A minibinder against a bacterial DUF5615 protein

The target was a bacterial protein containing a DUF5615 domain. Its site combined an exposed strand edge with neighbouring helices and loops, where hydrophobic side chains lay among many acidic ones.

Target sequence: MKFLIDECLHTSLVAVAQDHGHDCFHINWLGLSGETDWDLMPRIVAEDFTFVTNNARDFRKLYAKEALHAGLVIIVPQVLPALQRELFLATLDELANRNDLVNEVIEMTIEDGEAILTRYALPE

Starting binder, 69 residues: QVSFTKKFANGLIVRIIYRSPAYQKYVKEHKDELREALRDRQTIRKLLKSPGGKKKAEKFLAMKKKKKQ

Predicted starting complex, target first:
Amino acid sequence: MKFLIDECLHTSLVAVAQDHGHDCFHINWLGLSGETDWDLMPRIVAEDFTFVTNNARDFRKLYAKEALHAGLVIIVPQVLPALQRELFLATLDELANRNDLVNEVIEMTIEDGEAILTRYALPE
Amino acid sequence: QVSFTKKFANGLIVRIIYRSPAYQKYVKEHKDELREALRDRQTIRKLLKSPGGKKKAEKFLAMKKKKKQ
């Protein structure tokens, strides 16, 4: 898969994806830092990135309007890089059973100390 | 909803939730078509970046139309 990591997530996620056989880029490395969500979405779709962000609210709305996309990953918790990498690893392990995220979303959350991976279709 | 718990090698325990009967219907009815549509879009974009790519993309689209008849 080809991941694009949002600017609010740690750049160490790139190495995690690459070590598991994926292409991965960070927004900072592509010169896309500071782009609005609205301006970024056409680039994500044009390159068929699987986008990784912590902004569930705004990107769920954008992806709900996108008829065909390469998938969205949302890592909701604001955590230190070590735990952020572990949550991303759980996402990559889930994707190993199905090699694509076409028109799907994976959300990683933590509730009462329990990590939760929720997978669903978007648009419905 | 379907849920189960998975333990990872790093000691992380994750509860996995596949949301709703709508997700199961999506997988059954739509996933394969969407997967093919995405793959075809990527193929066309790759062809268009190459020399003579417009003719190759037109040939690819014509072949896909014939196969769907």

All structures were predictions, and every effect on binding was computed from them rather than measured.

In the starting model, the binder's second strand paired with the target strand running from A115 to R119. Its first strand lay against target A90 and D93, while its first helix ran past the target loops bearing D100, V102, L68 and D48. Each variant was made from the best design so far, the incumbent, and compared with it. Mutations always refer to the binder.

R35N/L38Q changed two residues in the first helix. R35 had formed a salt bridge with target D100, and L38 had rested on target L68, A70 and V102. The variant came out far behind in the prediction. No reliable binding pose emerged, so new contacts could not be assigned. Losing a charge pair while placing a polar amide on a hydrophobic patch was a plausible cause, though the two effects could not be separated.

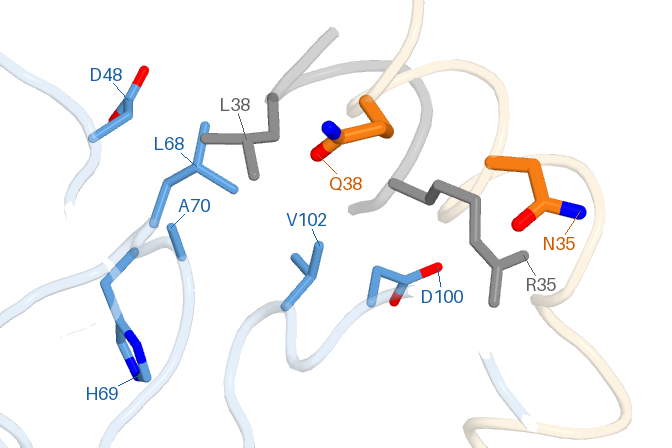
R35N/L38Q laid onto the earlier design's pose near target L68, A70, D100 and V102, with old side chains gray, new ones orange and target residues blue. In every panel, a dashed line is a polar contact in that particular model; some don't hold up in repeat predictions, and the text doesn't count them.

In L12Y/R19V/Y26E, the original leucine had touched target E86, and the arginine target T118 and Y120. Y26 had lain against target N103, E104 and A121 and hydrogen bonded to the backbone of V102. The mutations were expected to reduce affinity. Y12 added target L83 and V19 kept the backbone bond to target R119, but E26 made no lasting contact, and binder Y23 lost target E104. A glutamate probably suited this acidic neighbourhood less well than an aromatic ring.

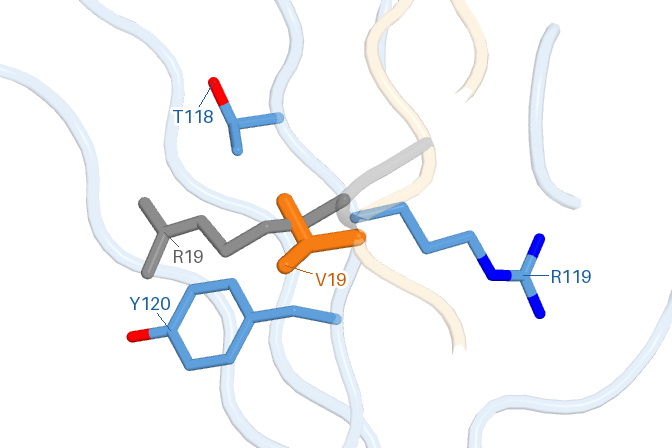
R19V beside target T118, R119 and Y120.

Y26V/L38V put valine in place of both that tyrosine and the leucine on the target's L68, A70 and V102 patch. This variant fell behind in the prediction. V26 had no stable partner, V38 no longer reached target A70, and binder Y23 lost its hydrogen bonds to target E104 and R119. Valine may have been too short at either position, and its branching also favors helices poorly.

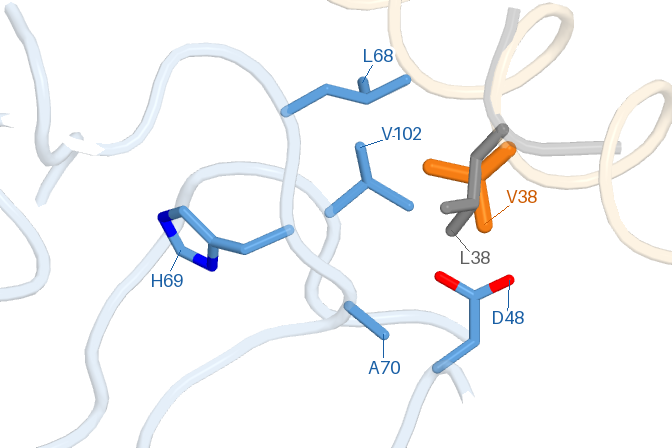
L38V with target L68, A70 and V102.

F8Y/S20N/S50T altered the phenylalanine lying on target A90 and D93, along with two loop serines that had no regular partners. Predicted affinity was essentially unchanged, and the incumbent stayed. Y8 preserved the packing and hydrogen bonded to target D93, and N20 bonded to the backbone of target A121. Binder Y23 and Y26 lost some contacts, however, which may have offset those gains.

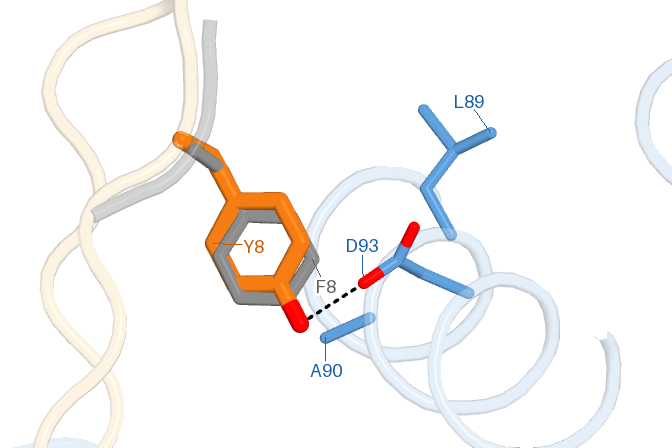
F8Y beside target L89, A90 and D93.

F8E/Y26I replaced two aromatic residues, one over target A90 and D93 and the other beside target N103, E104 and A121. A reduction in affinity was expected. Neither new side chain held a contact. E8 was probably unwelcome near the like charge of target D93, and isoleucine, like glutamate and valine before it, seemed unable to reproduce the reach of Y26.

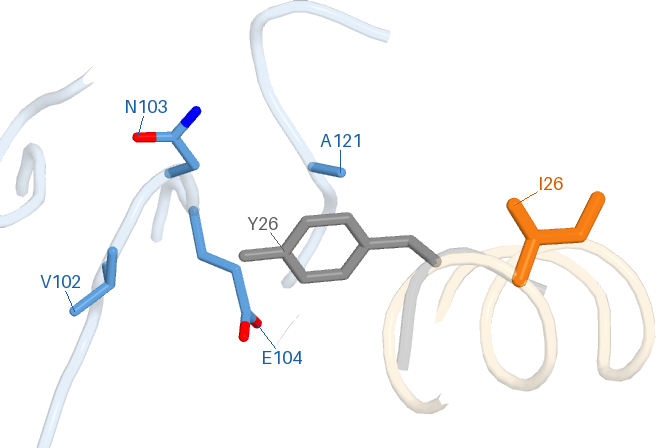
Y26I near target V102, N103, E104 and A121.

I17L was a single mutation in the paired strand, where isoleucine had touched target I116 and T118 and made backbone bonds to L117 and R119. It was expected to enhance affinity and became the incumbent. Leucine kept the backbone bonds and the I116 contact but not T118, while binder N10 gained a hydrogen bond to target E86. These small shifts offered no clear explanation.

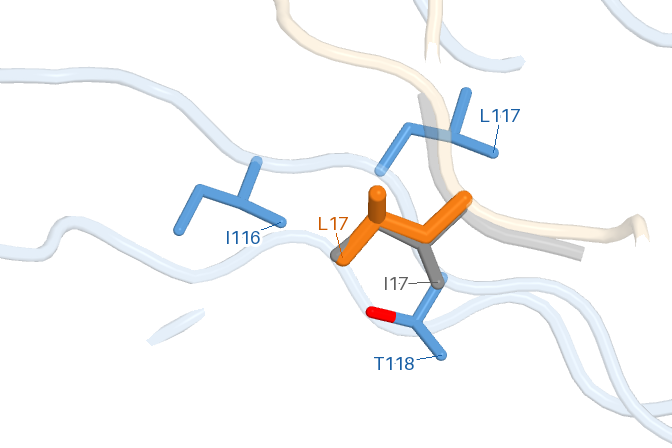
I17L against target I116, L117 and T118.

V14A/R41I affected both ends of the interface. V14 had sat on target A115, while R41 had paired with target D48 and both touched L68 and bonded to its backbone. Expected affinity dropped sharply, and the complex could not be modelled with confidence. Isoleucine can make neither of the arginine's polar interactions, and alanine offers less surface than valine, so either mutation could have been responsible.

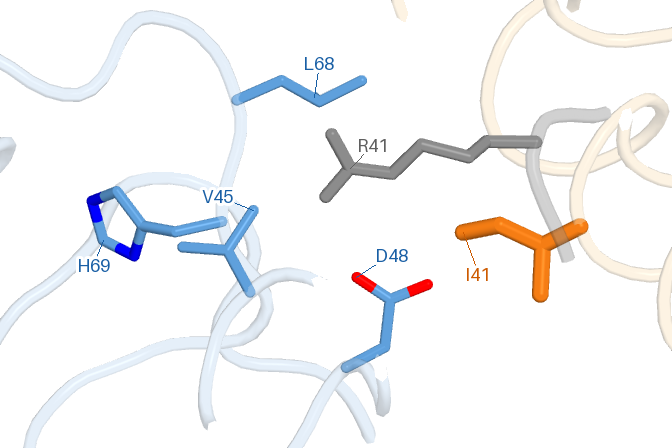
R41I laid onto the earlier design's pose near target V45, D48, L68 and H69.

N10G/E58K/M63K removed the loop asparagine that bonded to target E86 and changed two second-helix residues with no persistent target contact. The prediction placed it level with the incumbent, which was retained. G10 only grazed target E86, and neither lysine found a partner. The hydrogen bond from N10 thus appeared dispensable, as exposed bonds that compete with water often are.

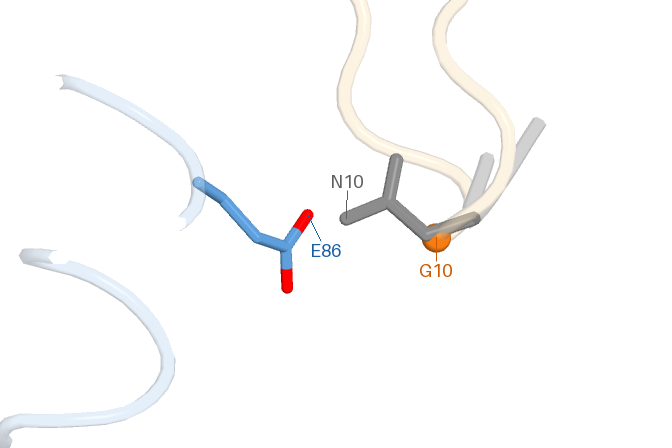
N10G next to target E86.

A22G/K31R changed an alanine with no steady partner and a lysine with several. K31 had formed salt bridges with target D100 and E104 and touched V102, although it also lay near the positive R119. The variant came out ahead in the prediction, and both mutations were carried forward. R31 lost the salt bridges and remained near target R119, while binder Y26 gained a hydrogen bond to target E104 and R35 reached target V102. The benefit may have come from these neighbours, since contacts at the mutated positions did not account for it.

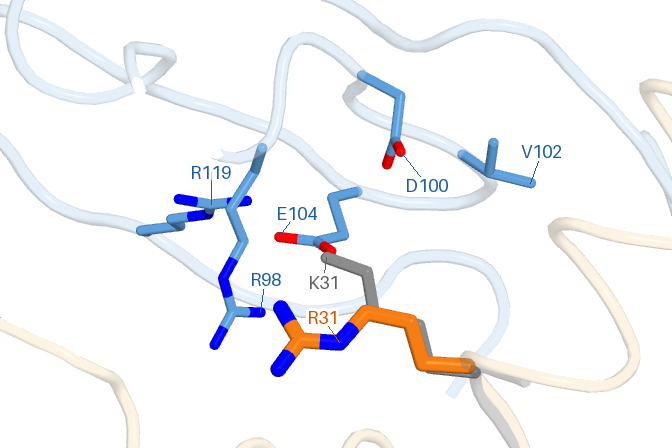
K31R among target R98, D100, V102, E104 and R119.

L34Y/A37M enlarged two helix residues that rested on target L68, with L34 also touching target N103. The pair was expected to reduce affinity. Y34 added target V102 and M37 stayed on L68, but binder Y18 lost its packing on target E94, and Y26 its bond to target E104. Extra bulk may have shifted the binder enough to disturb contacts elsewhere.

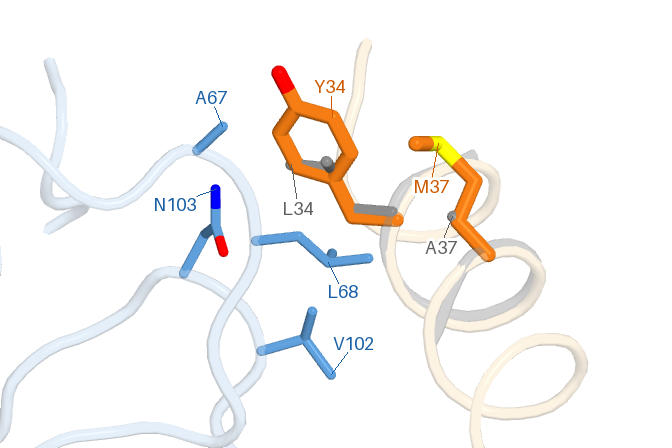
L34Y/A37M beside target A67, L68, V102 and N103.

F8L/R31K/S50Q replaced the ring on target A90 and D93, the arginine near target R119, and a serine without regular contacts. It trailed the incumbent in the prediction. K31 recovered its salt bridges to target D100 and E104, but binder Y26 lost its E104 bond, and L8 touched target E86 instead of A90 and D93. Vacating that helix surface may have been costly, and the restored charge pairs were not enough to put the variant ahead.

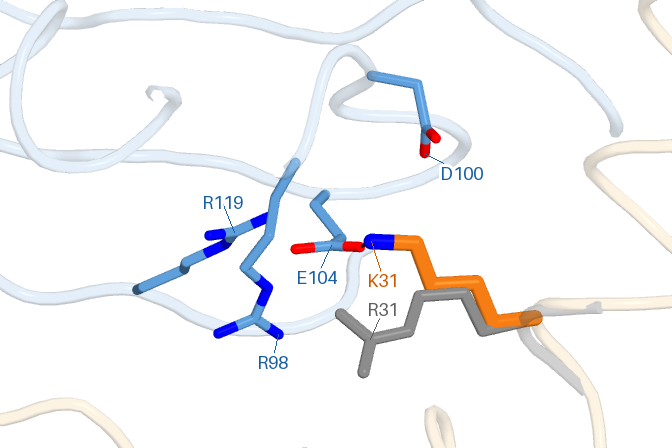
R31K with target R98, D100, E104 and R119.

L17I reversed the earlier strand mutation. In the current incumbent, leucine touched target T118 and made the backbone bonds to L117 and R119. The reversal came out behind in the prediction. Isoleucine kept those interactions and added target I116, while binder Y18 lost its packing on target E94. The result agreed with the earlier preference for leucine, although the local contacts again did not explain it.

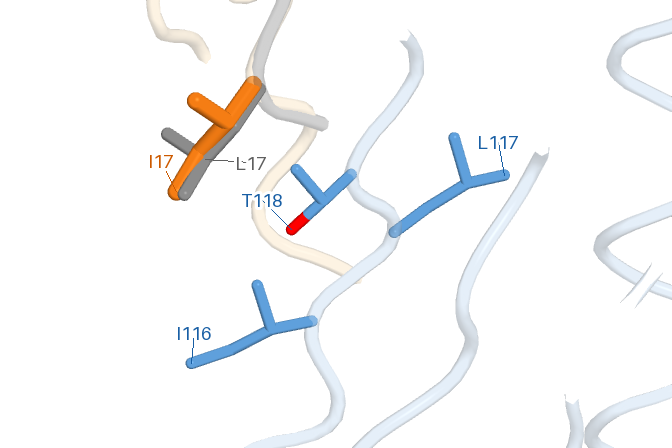
L17I against target I116, L117 and T118.

R19E reversed the charge of a loop residue that touched target Y120 and made a backbone bond to target R119. This mutation alone was expected to reduce affinity. E19 kept both interactions and added target T118, so no lost contact was to blame. The long, positive arginine may simply have suited an acidic target better, which would also fit the earlier variant containing V19.

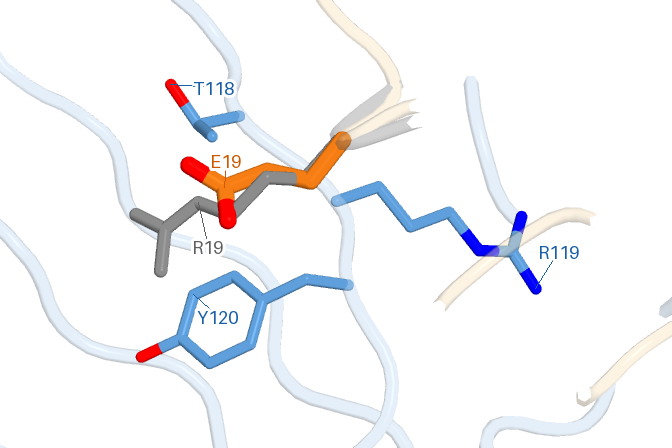
R19E beside target T118, R119 and Y120.

R19I/L38F changed the same arginine on target Y120, together with the leucine on target L68, A70 and V102. The prediction put the variant behind. I19 touched only target T118 and lost the backbone bond. F38 spread onto target D48 and H69, yet binder Y18 and Y26 lost contacts with target E94 and E104, respectively. Removing the arginine may again have mattered, and the larger ring may have fitted less well despite touching more.

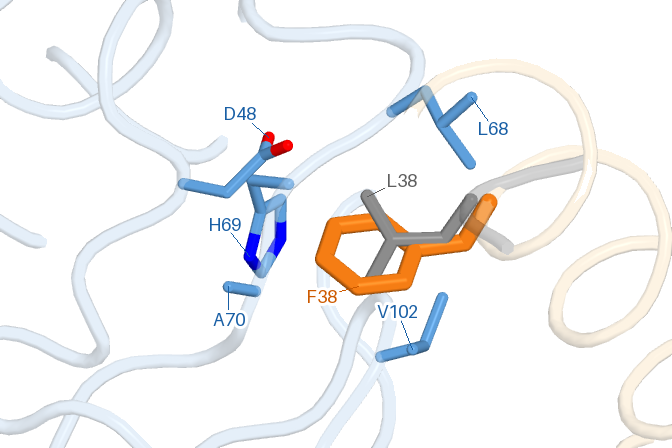
L38F among target D48, L68, H69, A70 and V102.

R31Q/R45K replaced two arginines. R31 had lain near target R119, while binder R45 had paired with target D48, packed on A46 and bonded to the backbones of target V45 and A46. A large reduction in affinity was expected. K45 kept the polar interactions but lost the packing, and Q31 bonded to target E104 as binder Y26 lost that bond. Binder R19 and Y23 also left target Y120. Arginine's broad, flat end may have mattered at either position, but the contacts did not readily explain so large a drop.

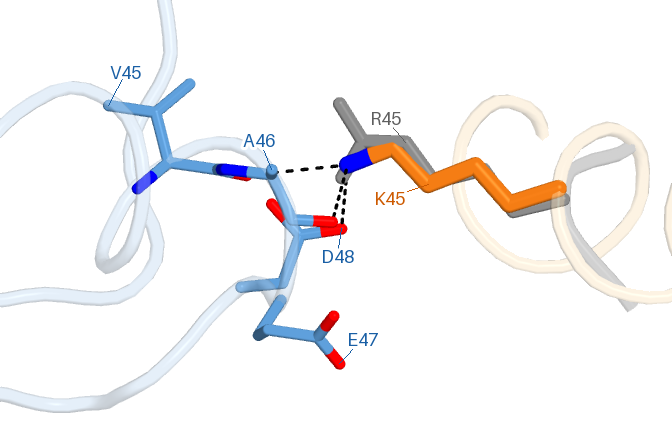
R45K beside target V45, A46, E47 and D48.

V14I/R15Y/R31H altered the paired strand as well as the arginine near target R119. V14 had touched target A115, I116 and L117, and R15 had made a salt bridge to target E114 and backbone bonds to A115 and L117. This combination came out behind in the prediction. I14 took over the backbone bond to target A115, Y15 moved toward target A90 and D93, and H31 bonded to target D100. Binder I16 also lost target L117, suggesting that the strand had slipped out of its original alignment.

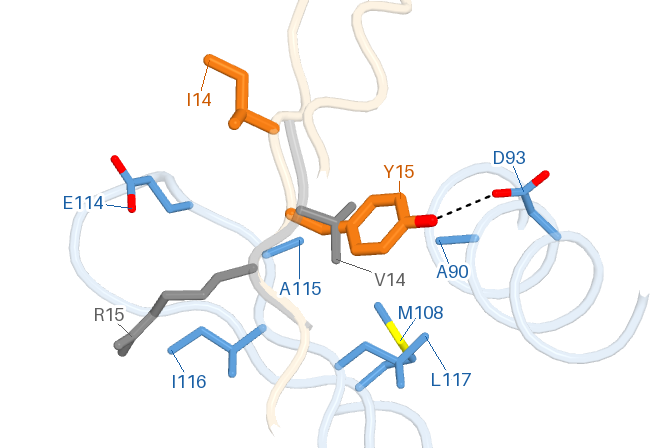
V14I/R15Y near target A90, D93, E114, A115, I116 and L117.

R39E reversed a charge in the first helix at a position with no steady target contact. It was expected to leave affinity about the same and was not adopted. E39 likewise had no partner, and a few contacts elsewhere lapsed, including the bond from binder Y26 to target E104. Charge apparently mattered little here, and that bond alone could not be what decided the outcomes.

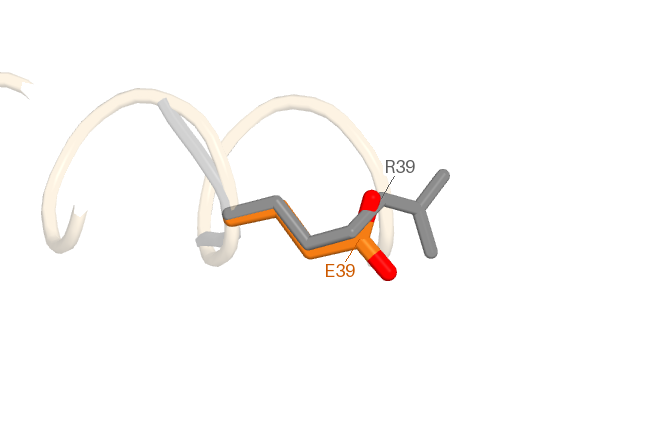
R39E, with no target residue close enough to be drawn.

Q1N/F8M/L17I changed the unengaged terminal glutamine, the phenylalanine on target A90 and D93, and the strand leucine on target T118. The set was expected to enhance affinity and became the incumbent. N1 made no steady contact, M8 held both of the ring's partners, I17 touched target I116 and T118, and binder L12 gained target A115. Because L17I alone had fallen behind, the gain presumably depended on the accompanying mutations. Flexible methionine may have fitted the target helix well, but its effect was not isolated.

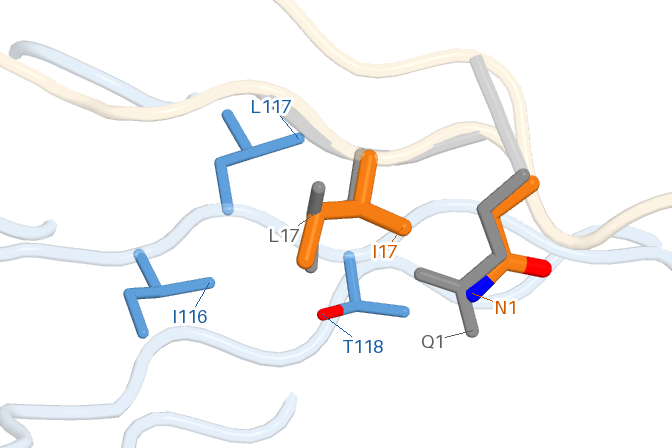
Q1N/L17I, shown with target I116, L117 and T118.

That variant was the best overall. It differed from the start by Q1N/F8M/A22G/K31R, with position 17 back at isoleucine. It came out far ahead of the starting design in the prediction, with a confidently modelled interface.

Final binder: NVSFTKKMANGLIVRIIYRSPGYQKYVKEHRDELREALRDRQTIRKLLKSPGGKKKAEKFLAMKKKKKQ

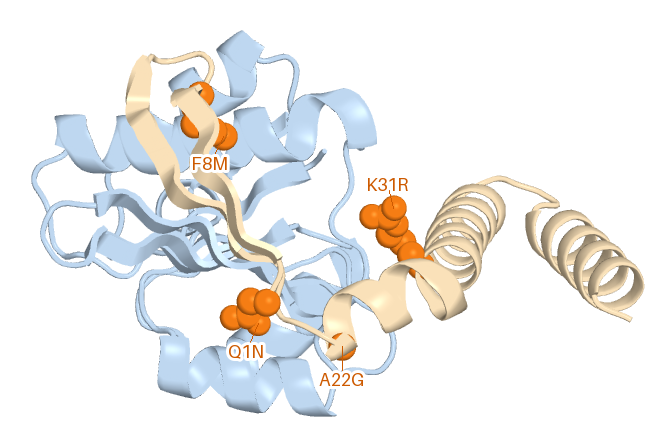
The whole final complex, with the target pale blue, the binder pale orange and side chains that differ from the start shown as orange spheres.

The predictions favored a binder whose strand stayed paired with target A115 to R119, with V14 on the target strand, R15 beside target E114, leucine or isoleucine at position 17 according to context, and arginine at 19. Position 8 did best with a side chain that covered target A90 and D93, as methionine, phenylalanine and tyrosine did. Along the binder helix, the preferred designs kept Y23 and Y26 at target E104, and compact hydrophobic residues, L34, A37 and L38, around target L68. They also carried arginine at 31, at 35 facing target D100, and at 41 and 45 facing target D48.

The predictions disfavored glutamate at binder positions 8, 19 and 26, loss of the ring at 26, added bulk around target L68, and replacement of the arginines facing acidic partners, although most of this evidence came from combined mutations. Binder positions 10, 39, 58 and 63 appeared tolerant. Additional contacts at a mutated residue were no guarantee of better predicted affinity, and they often came with losses elsewhere in the interface.